The target is a putative Fis-like DNA-binding protein from Gammaproteobacteria. The site in question is a largely helical surface where acidic side chains lie among hydrophobic ones.

Target sequence: MGAPTPTDIAEPFSLRQAVERSMAVYLSDIDEEDENLVANLYDLVMSEIEPPLIQAVLDHNAGNQSRTSTMLGLNRGTLRKKIRQYGLRV

Starting antibody Fv: VH: EVQLQQSGAELVRAGSSVKMSCKASGYNFTKHNMNWVKQRPGQGLEWIGYIDVEDGEAKYNEKFKGKTTLTVDKSSSTAYMQLRSLTSEDSAVYFCARFTRAFGRNALVYWGQGTTLTVSS VL: DIQMTQTTSSLSASLGDRVTISCRASQDIRLKLNWYQQKPDGTVSLLIYYNKFLRSGVPSRFSGSGSGTDYSLTISNLEQEDIATYFCQQGYDDTPTFGGGTKLEIK

All structures and effects on binding described here are predicted by computer rather than measured in the laboratory. Binder residues are marked HC (heavy chain) or LC (light chain), and unmarked residues belong to the target. Numbering runs sequentially along each chain.

At the start, the HC loops meet acidic Asp29, Asp31, Glu33 and Asp34 along with Leu37, while LC CDR2 lies against Leu44 and Glu48. This Fv is the first working design, and each mutant is built from and compared with the current one.

## Mutant 1

What does HC p.Thr100Phe do in CDR3?

Predicted affinity holds about level, and the working design stays. The ring reaches Val38 as well as Leu37 but cannot make threonine's hydrogen bond to Asp34, so gain and loss may cancel.

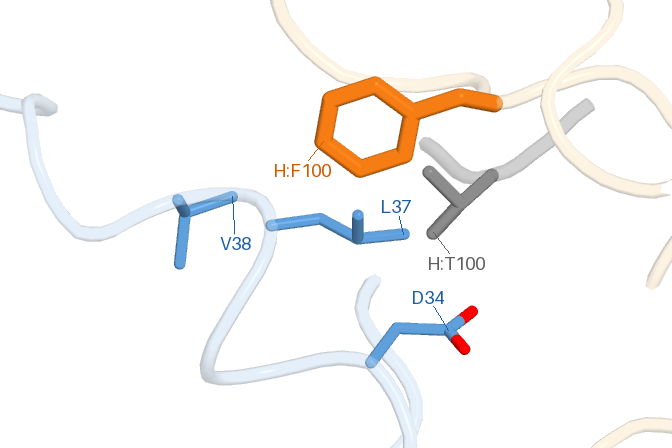
HC p.Thr100Phe, with the old side chain gray, the new one orange, and target Asp34, Leu37 and Val38 blue. The close-ups each come from a single predicted structure, whose polar contacts are dashed; the discussion ignores those that don't recur across predictions.

## Mutant 2

How does HC p.His32Glu fare together with HC p.Tyr110Trp, LC p.Tyr50Val and LC p.Leu54Phe?

Predicted affinity falls sharply. The complex cannot be modelled reliably, but the replaced residues supply hydrogen bonds to Asp31, Asp34 and Glu48, and a glutamate near Asp31 plausibly adds repulsion.

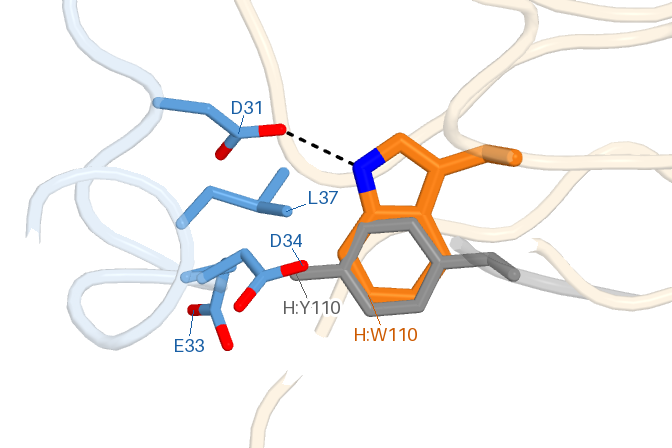
HC p.Tyr110Trp with target Asp31, Glu33, Asp34 and Leu37.

## Mutant 3

What follows from LC p.Arg55Gly in CDR2?

Computed binding goes down. The arginine only grazes Leu37 and the mutant's placement is uncertain, so contacts do not explain this. Glycine may loosen the loop, or the positive charge may matter near an acidic surface.

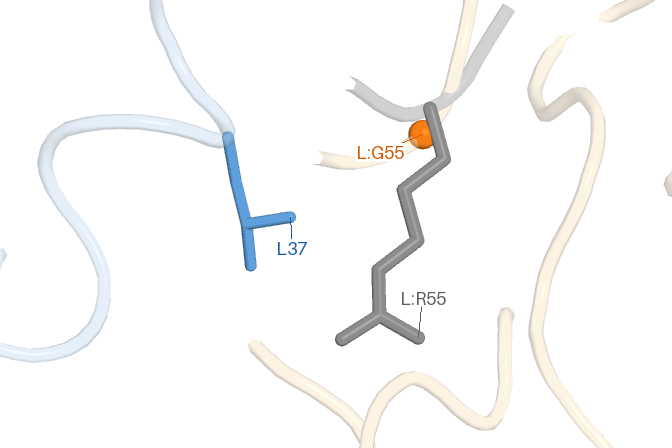
LC p.Arg55Gly with target Leu37.

## Mutant 4

What if HC p.Arg101Trp, HC p.Phe103His and HC p.Tyr110Met accompany LC p.Tyr50His?

The set is computed to be strongly unfavorable, and it yields no dependable structure. The original side chains touch Asp29, Leu37, Asp34, Leu44 and Glu48, so both chains probably lose support at once.

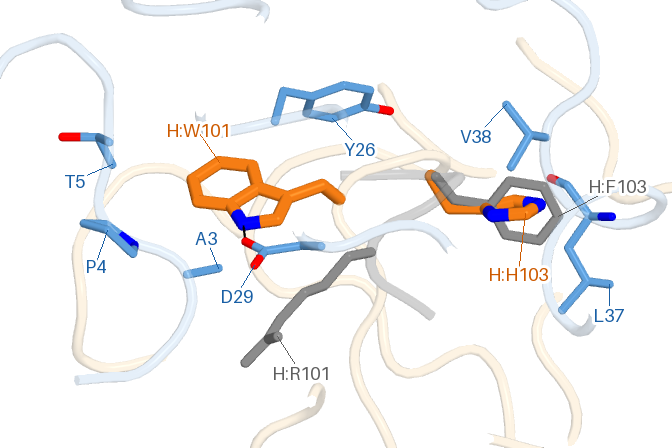
HC p.Arg101Trp and HC p.Phe103His with target Tyr26, Asp29, Leu37 and Val38.

## Mutant 5

Where do HC p.Arg98His, HC p.Arg101Thr and LC p.Tyr50Lys lead?

Predicted affinity decreases. The new contacts are uncertain, but a shorter, mostly neutral histidine is unlikely to replace the salt bridges from HC Arg98 to Glu33 and Asp34. The other substitutions may share the blame.

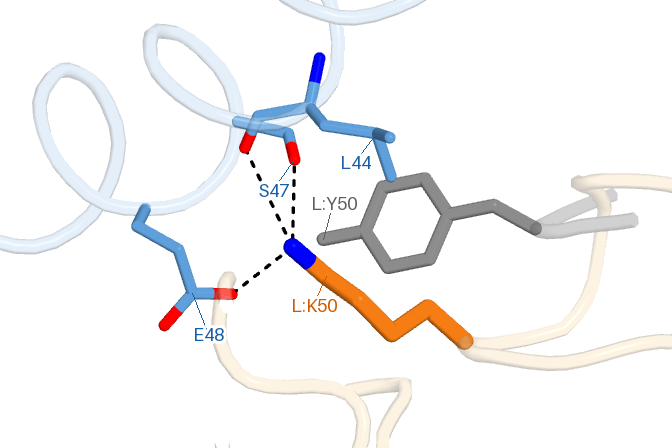
LC p.Tyr50Lys with target Leu44, Ser47 and Glu48.

## Mutant 6

What comes of HC p.Tyr110Arg with LC p.Lys32Phe and LC p.Tyr50Trp?

Computed binding goes down, with no trustworthy arrangement to inspect. Possible costs are the tyrosine hydrogen bonds to Asp34 and Glu48, and the lysine's charge near Glu48.

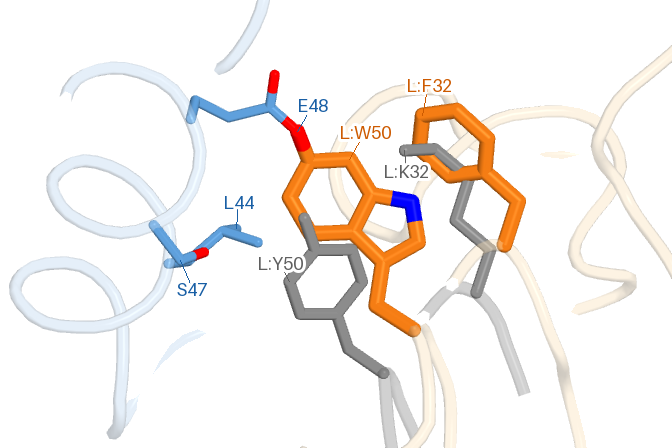
LC p.Tyr50Trp and LC p.Lys32Phe with target Leu44, Ser47 and Glu48.

## Mutant 7

Does adding a hydroxyl in CDR3, through HC p.Phe103Tyr, matter?

Predicted affinity rises, and this becomes the working design. Either ring rests against Leu37, and the hydroxyl shows no partner, so the benefit may be indirect. HC Ala102 now meets Leu37 and Val38, and HC His32 settles against Asp31, although HC Arg98 loses its salt bridge to Glu33.

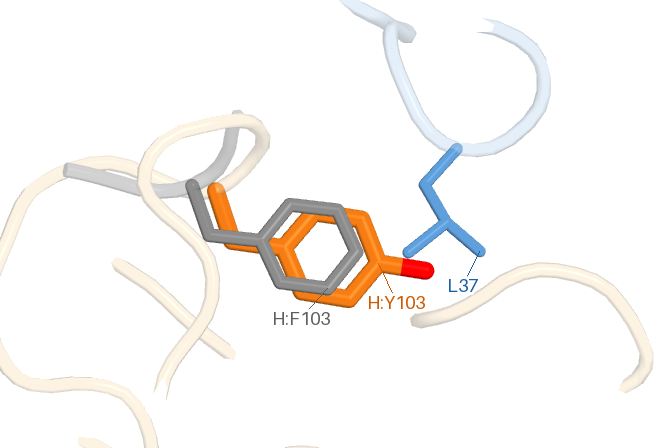
HC p.Phe103Tyr with target Leu37.

## Mutant 8

What happens with HC p.His32Lys, HC p.Tyr103Leu, LC p.Leu31Trp and LC p.Lys32Tyr?

The combination is computed to be favorable, and all four are carried forward. In CDR1, HC Lys32 replaces histidine's hydrogen bond to Asp31 with salt bridges to Asp29 and Asp31, a natural match for this acidic stretch. HC Leu103 touches Val38 as well as Leu37.

In the other CDR1, LC Trp31 keeps the contact with Tyr86 and adds a hydrogen bond to the Gln85 backbone. LC Tyr32 trades a salt bridge with Glu48 for a hydrogen bond and close packing. No single substitution can be credited.

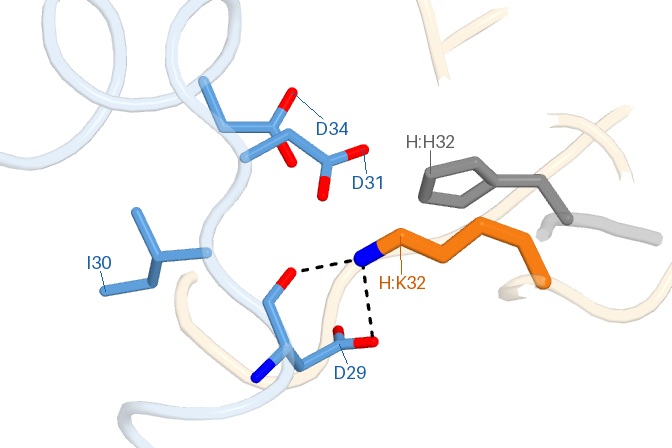
HC p.His32Lys with target Asp29, Ile30, Asp31 and Asp34.

## Mutant 9

How do the CDR2 ring swaps LC p.Tyr50His and LC p.Phe53Tyr turn out?

Predicted affinity decreases steeply, and the binder's position is unresolved. The original rings both cover Leu44 and Ser47, with LC Tyr50 hydrogen bonding to Glu48 and the Ser47 backbone. More polar rings may suit this patch less well.

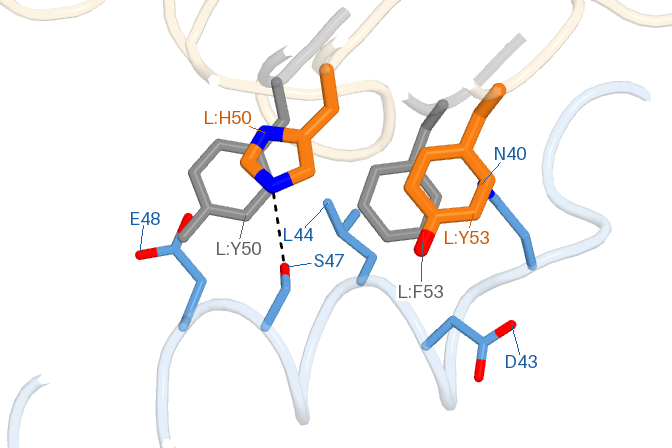
LC p.Phe53Tyr and LC p.Tyr50His with target Asn40, Asp43, Leu44, Ser47 and Glu48.

## Mutant 10

What is the effect of enlarging CDR3 side chains with HC p.Thr100Phe and HC p.Ala102Leu?

Computed binding hardly moves, and neither is kept. The phenylalanine gains Leu37 and Val38, and the leucine gains Leu44. Lost polar contacts may offset this, including threonine's hydrogen bonds to Asp29 and Asp34 and the HC Lys32 salt bridge to Asp29.

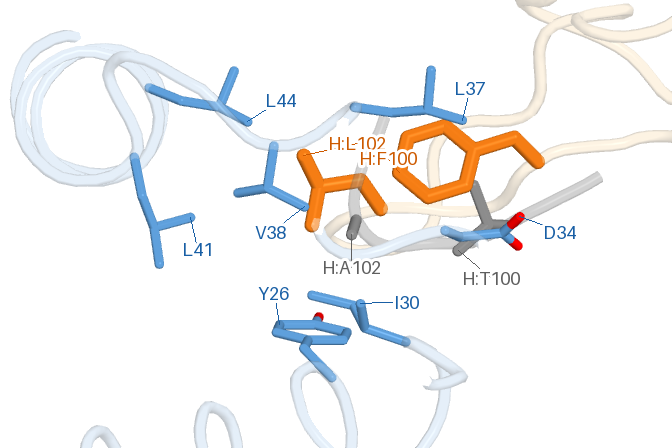
HC p.Ala102Leu and HC p.Thr100Phe with target Ile30, Asp34, Leu37, Val38 and Leu44.

## Mutant 11

And HC p.Thr100Phe alone, in this working design?

Predicted affinity is essentially unchanged, so threonine stays. Hydrogen bonds to Asp29 and Asp34 give way to packing against Asp29, Ile30, Leu37 and Val38, apparently an even trade.

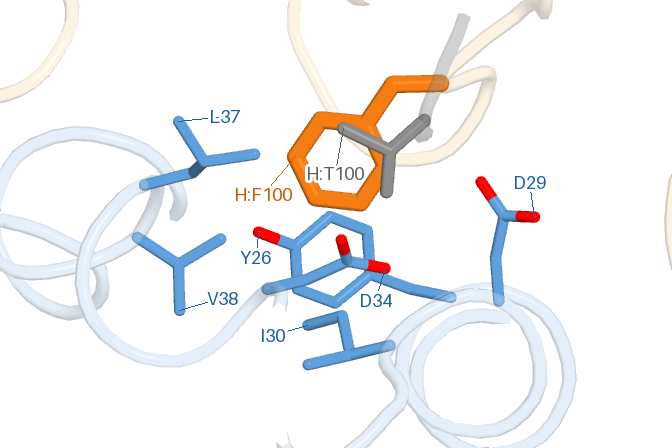
HC p.Thr100Phe with target Asp29, Ile30, Asp34, Leu37 and Val38.

## Mutant 12

What if HC p.Thr100Phe comes with LC p.Arg30Glu and LC p.Thr95Ser?

Predicted affinity increases, and all three enter the working design. The ring again exchanges hydrogen bonds for packing, here against Asp29, Asp34 and Leu37. Neither new LC residue holds a lasting contact, but LC Arg30 in CDR1 sits near the target's Arg89. Removing that repulsion may help, though it is not tested alone.

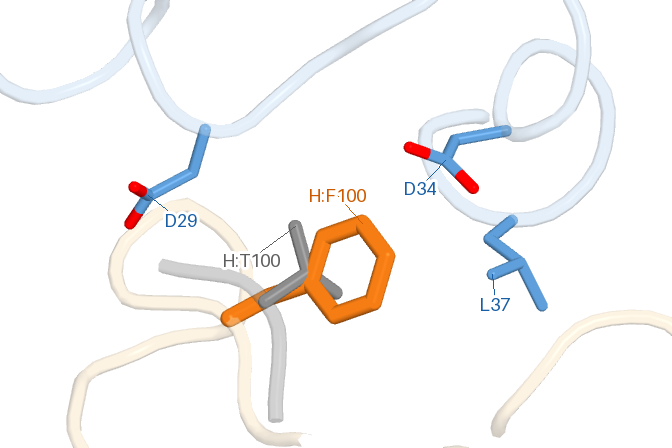
HC p.Thr100Phe with target Asp29, Asp34 and Leu37.

## Mutant 13

How does LC p.Tyr50His do alongside LC p.Phe53Trp?

Computed binding goes down markedly. Both new rings reach Leu44, and histidine hydrogen bonds to Glu48, but both lose Ser47. LC Trp31 also lets go of Gln85, suggesting a poorer fit across the light chain.

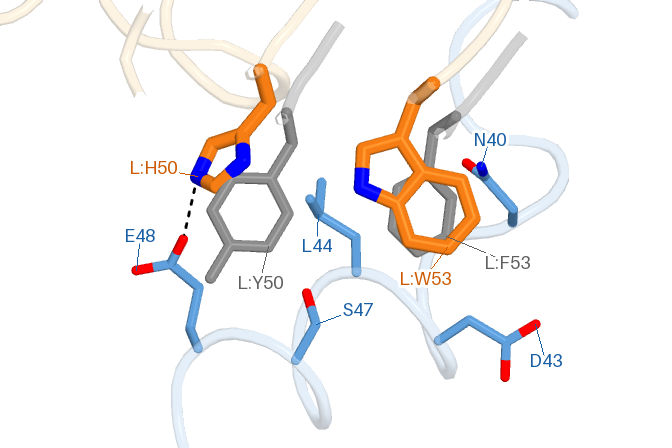
LC p.Phe53Trp and LC p.Tyr50His with target Asn40, Asp43, Leu44, Ser47 and Glu48.

## Mutant 14

What do HC p.Ala102Leu and HC p.Ala107Ile bring to CDR3?

Computed binding goes up, and both are kept. HC Leu102 leaves alanine's partners, Tyr26 and Ile30, for hydrophobic Leu44. Salt bridges also form from HC Lys31 to Asp31 and from HC Arg98 to Glu33. HC Ile107 has no consistent target contact, so any contribution may come from shaping the loop.

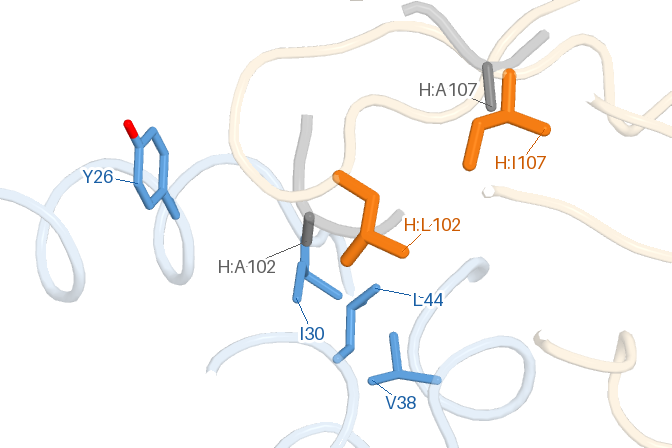
HC p.Ala102Leu and HC p.Ala107Ile with target Tyr26, Ile30, Val38 and Leu44.

## Mutant 15

What results from HC p.Phe100Tyr with HC p.Leu103Tyr?

Predicted affinity falls a long way. HC Leu103 nestles among Met23, Tyr26, Leu44 and Val45, whereas its replacement touches only Ser22. HC Tyr100 loses Asp34 and Val38. Since HC Tyr103 is favorable in mutant 7, its value probably depends on the surrounding loop and on the residue it replaces.

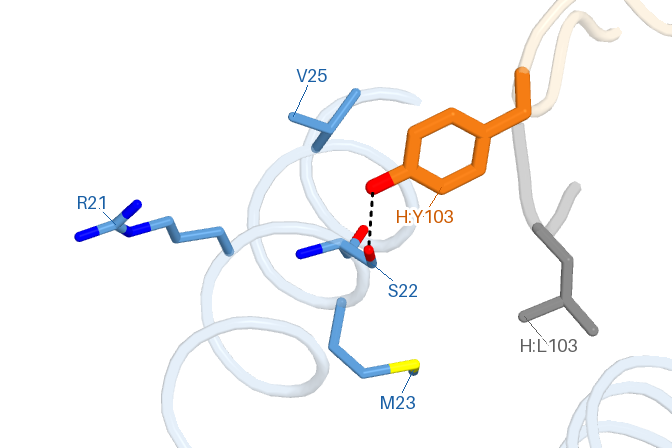
HC p.Leu103Tyr, with the old binder laid onto the new pose, and target Arg21, Ser22, Met23 and Val25.

## Mutant 16

What happens when HC p.Tyr27Ile in CDR1 joins LC p.Tyr50Asn?

The pair is computed to be highly unfavorable. The tyrosines lie against Glu33 and Leu44, respectively, which the smaller replacements only skim, and LC Phe53 loses Ser47. Reduced packing is the likely cost.

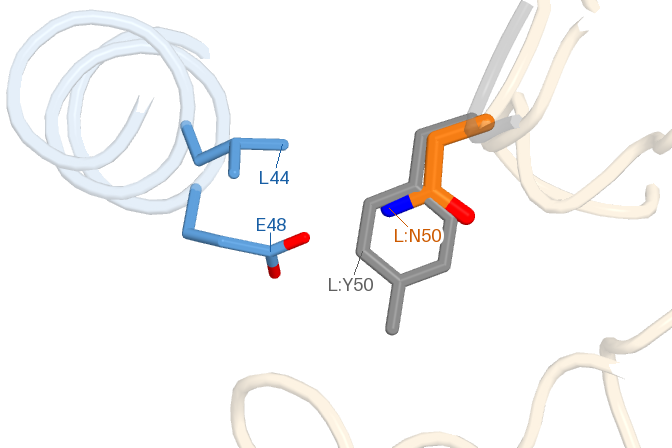
LC p.Tyr50Asn with target Leu44 and Glu48.

## Mutant 17

How do HC p.Lys32His, HC p.Phe100Leu, HC p.Leu103Phe and LC p.Trp31Arg add up?

Predicted affinity decreases. HC Phe103 exchanges Met23 for Leu41 and Glu48, but losses elsewhere may dominate. HC His32 offers a hydrogen bond in place of salt bridges to Asp31 and Asp34, HC Leu100 misses Ile30, Leu37 and Val38, and LC Arg31 keeps Tyr86 without Gln85.

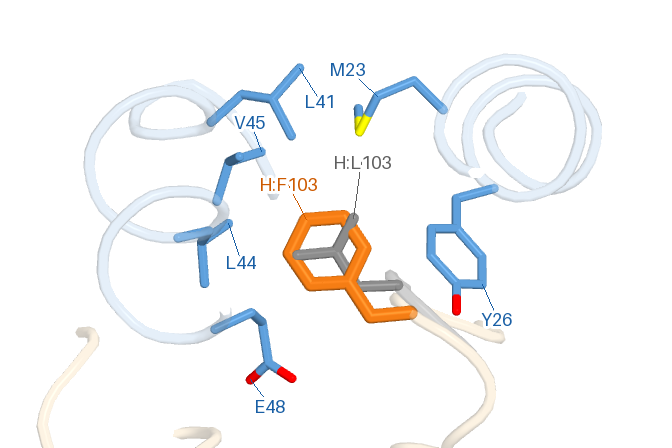
HC p.Leu103Phe with target Met23, Tyr26, Leu41, Leu44, Val45 and Glu48.

## Mutant 18

What about HC p.Leu103Ile with LC p.Tyr50Phe?

Computed binding goes down sharply. Isoleucine, branched nearer the backbone, gains Glu48 but loses Met23 and Val45. LC Phe50 still meets Leu44, yet LC Trp31 parts from Gln85 and framework LC Ser67 from Tyr86. The altered branching, the missing hydroxyl or both could be responsible.

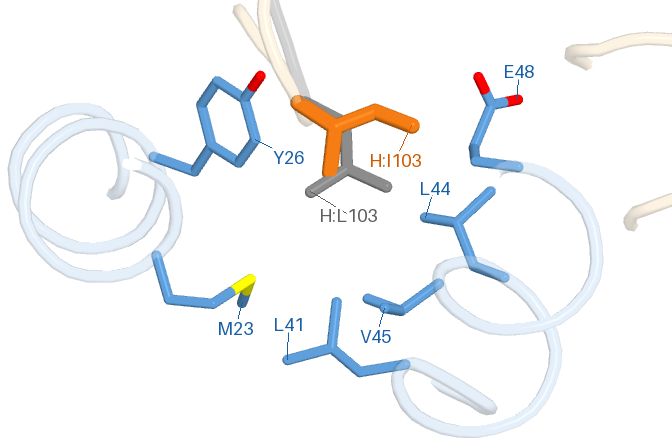
HC p.Leu103Ile with target Met23, Tyr26, Leu41, Leu44, Val45 and Glu48.

## What the predictions favor

Mutant 14 is the best design overall, with predicted affinity far above the start. Its HC carries p.His32Lys, p.Thr100Phe, p.Ala102Leu, p.Phe103Leu and p.Ala107Ile, and its LC carries p.Arg30Glu, p.Leu31Trp, p.Lys32Tyr and p.Thr95Ser.

Final sequence: VH: EVQLQQSGAELVRAGSSVKMSCKASGYNFTKKNMNWVKQRPGQGLEWIGYIDVEDGEAKYNEKFKGKTTLTVDKSSSTAYMQLRSLTSEDSAVYFCARFFRLLGRNILVYWGQGTTLTVSS VL: DIQMTQTTSSLSASLGDRVTISCRASQDIEWYLNWYQQKPDGTVSLLIYYNKFLRSGVPSRFSGSGSGTDYSLTISNLEQEDIATYFCQQGYDDSPTFGGGTKLEIK

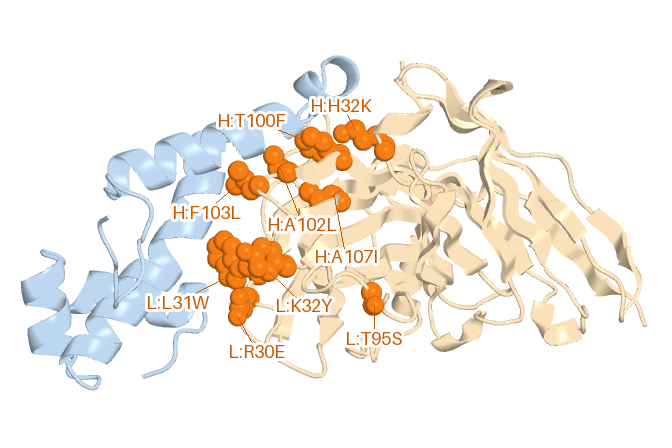
The final complex, with the target pale blue, the binder pale orange and side chains that differ from the start as orange spheres.

The predictions favor positive charge facing the acidic stretch from Asp29 to Asp34, supplied by HC Lys31, HC Lys32, HC Arg98 and HC Arg101. Beside it they favor hydrophobic CDR3 side chains: HC Leu103 among Met23, Tyr26, Leu44 and Val45, and HC Leu102 on Leu44. HC Phe100 covers Ile30, Leu37 and Val38, though it brings no gain alone.

On the light chain they favor aromatic rings: LC Trp31 at Gln85 and Tyr86, LC Tyr32 at Glu48, and LC Tyr50 and LC Phe53 over Leu44. Every mutant replacing LC Tyr50 loses predicted affinity, although each also carries other substitutions. The predictions argue against changing that tyrosine and against glycine at LC 55. More tentatively, they discourage positive charge near Arg89, negative charge near Asp31, and replacing HC Leu103 once it sits in its hydrophobic patch.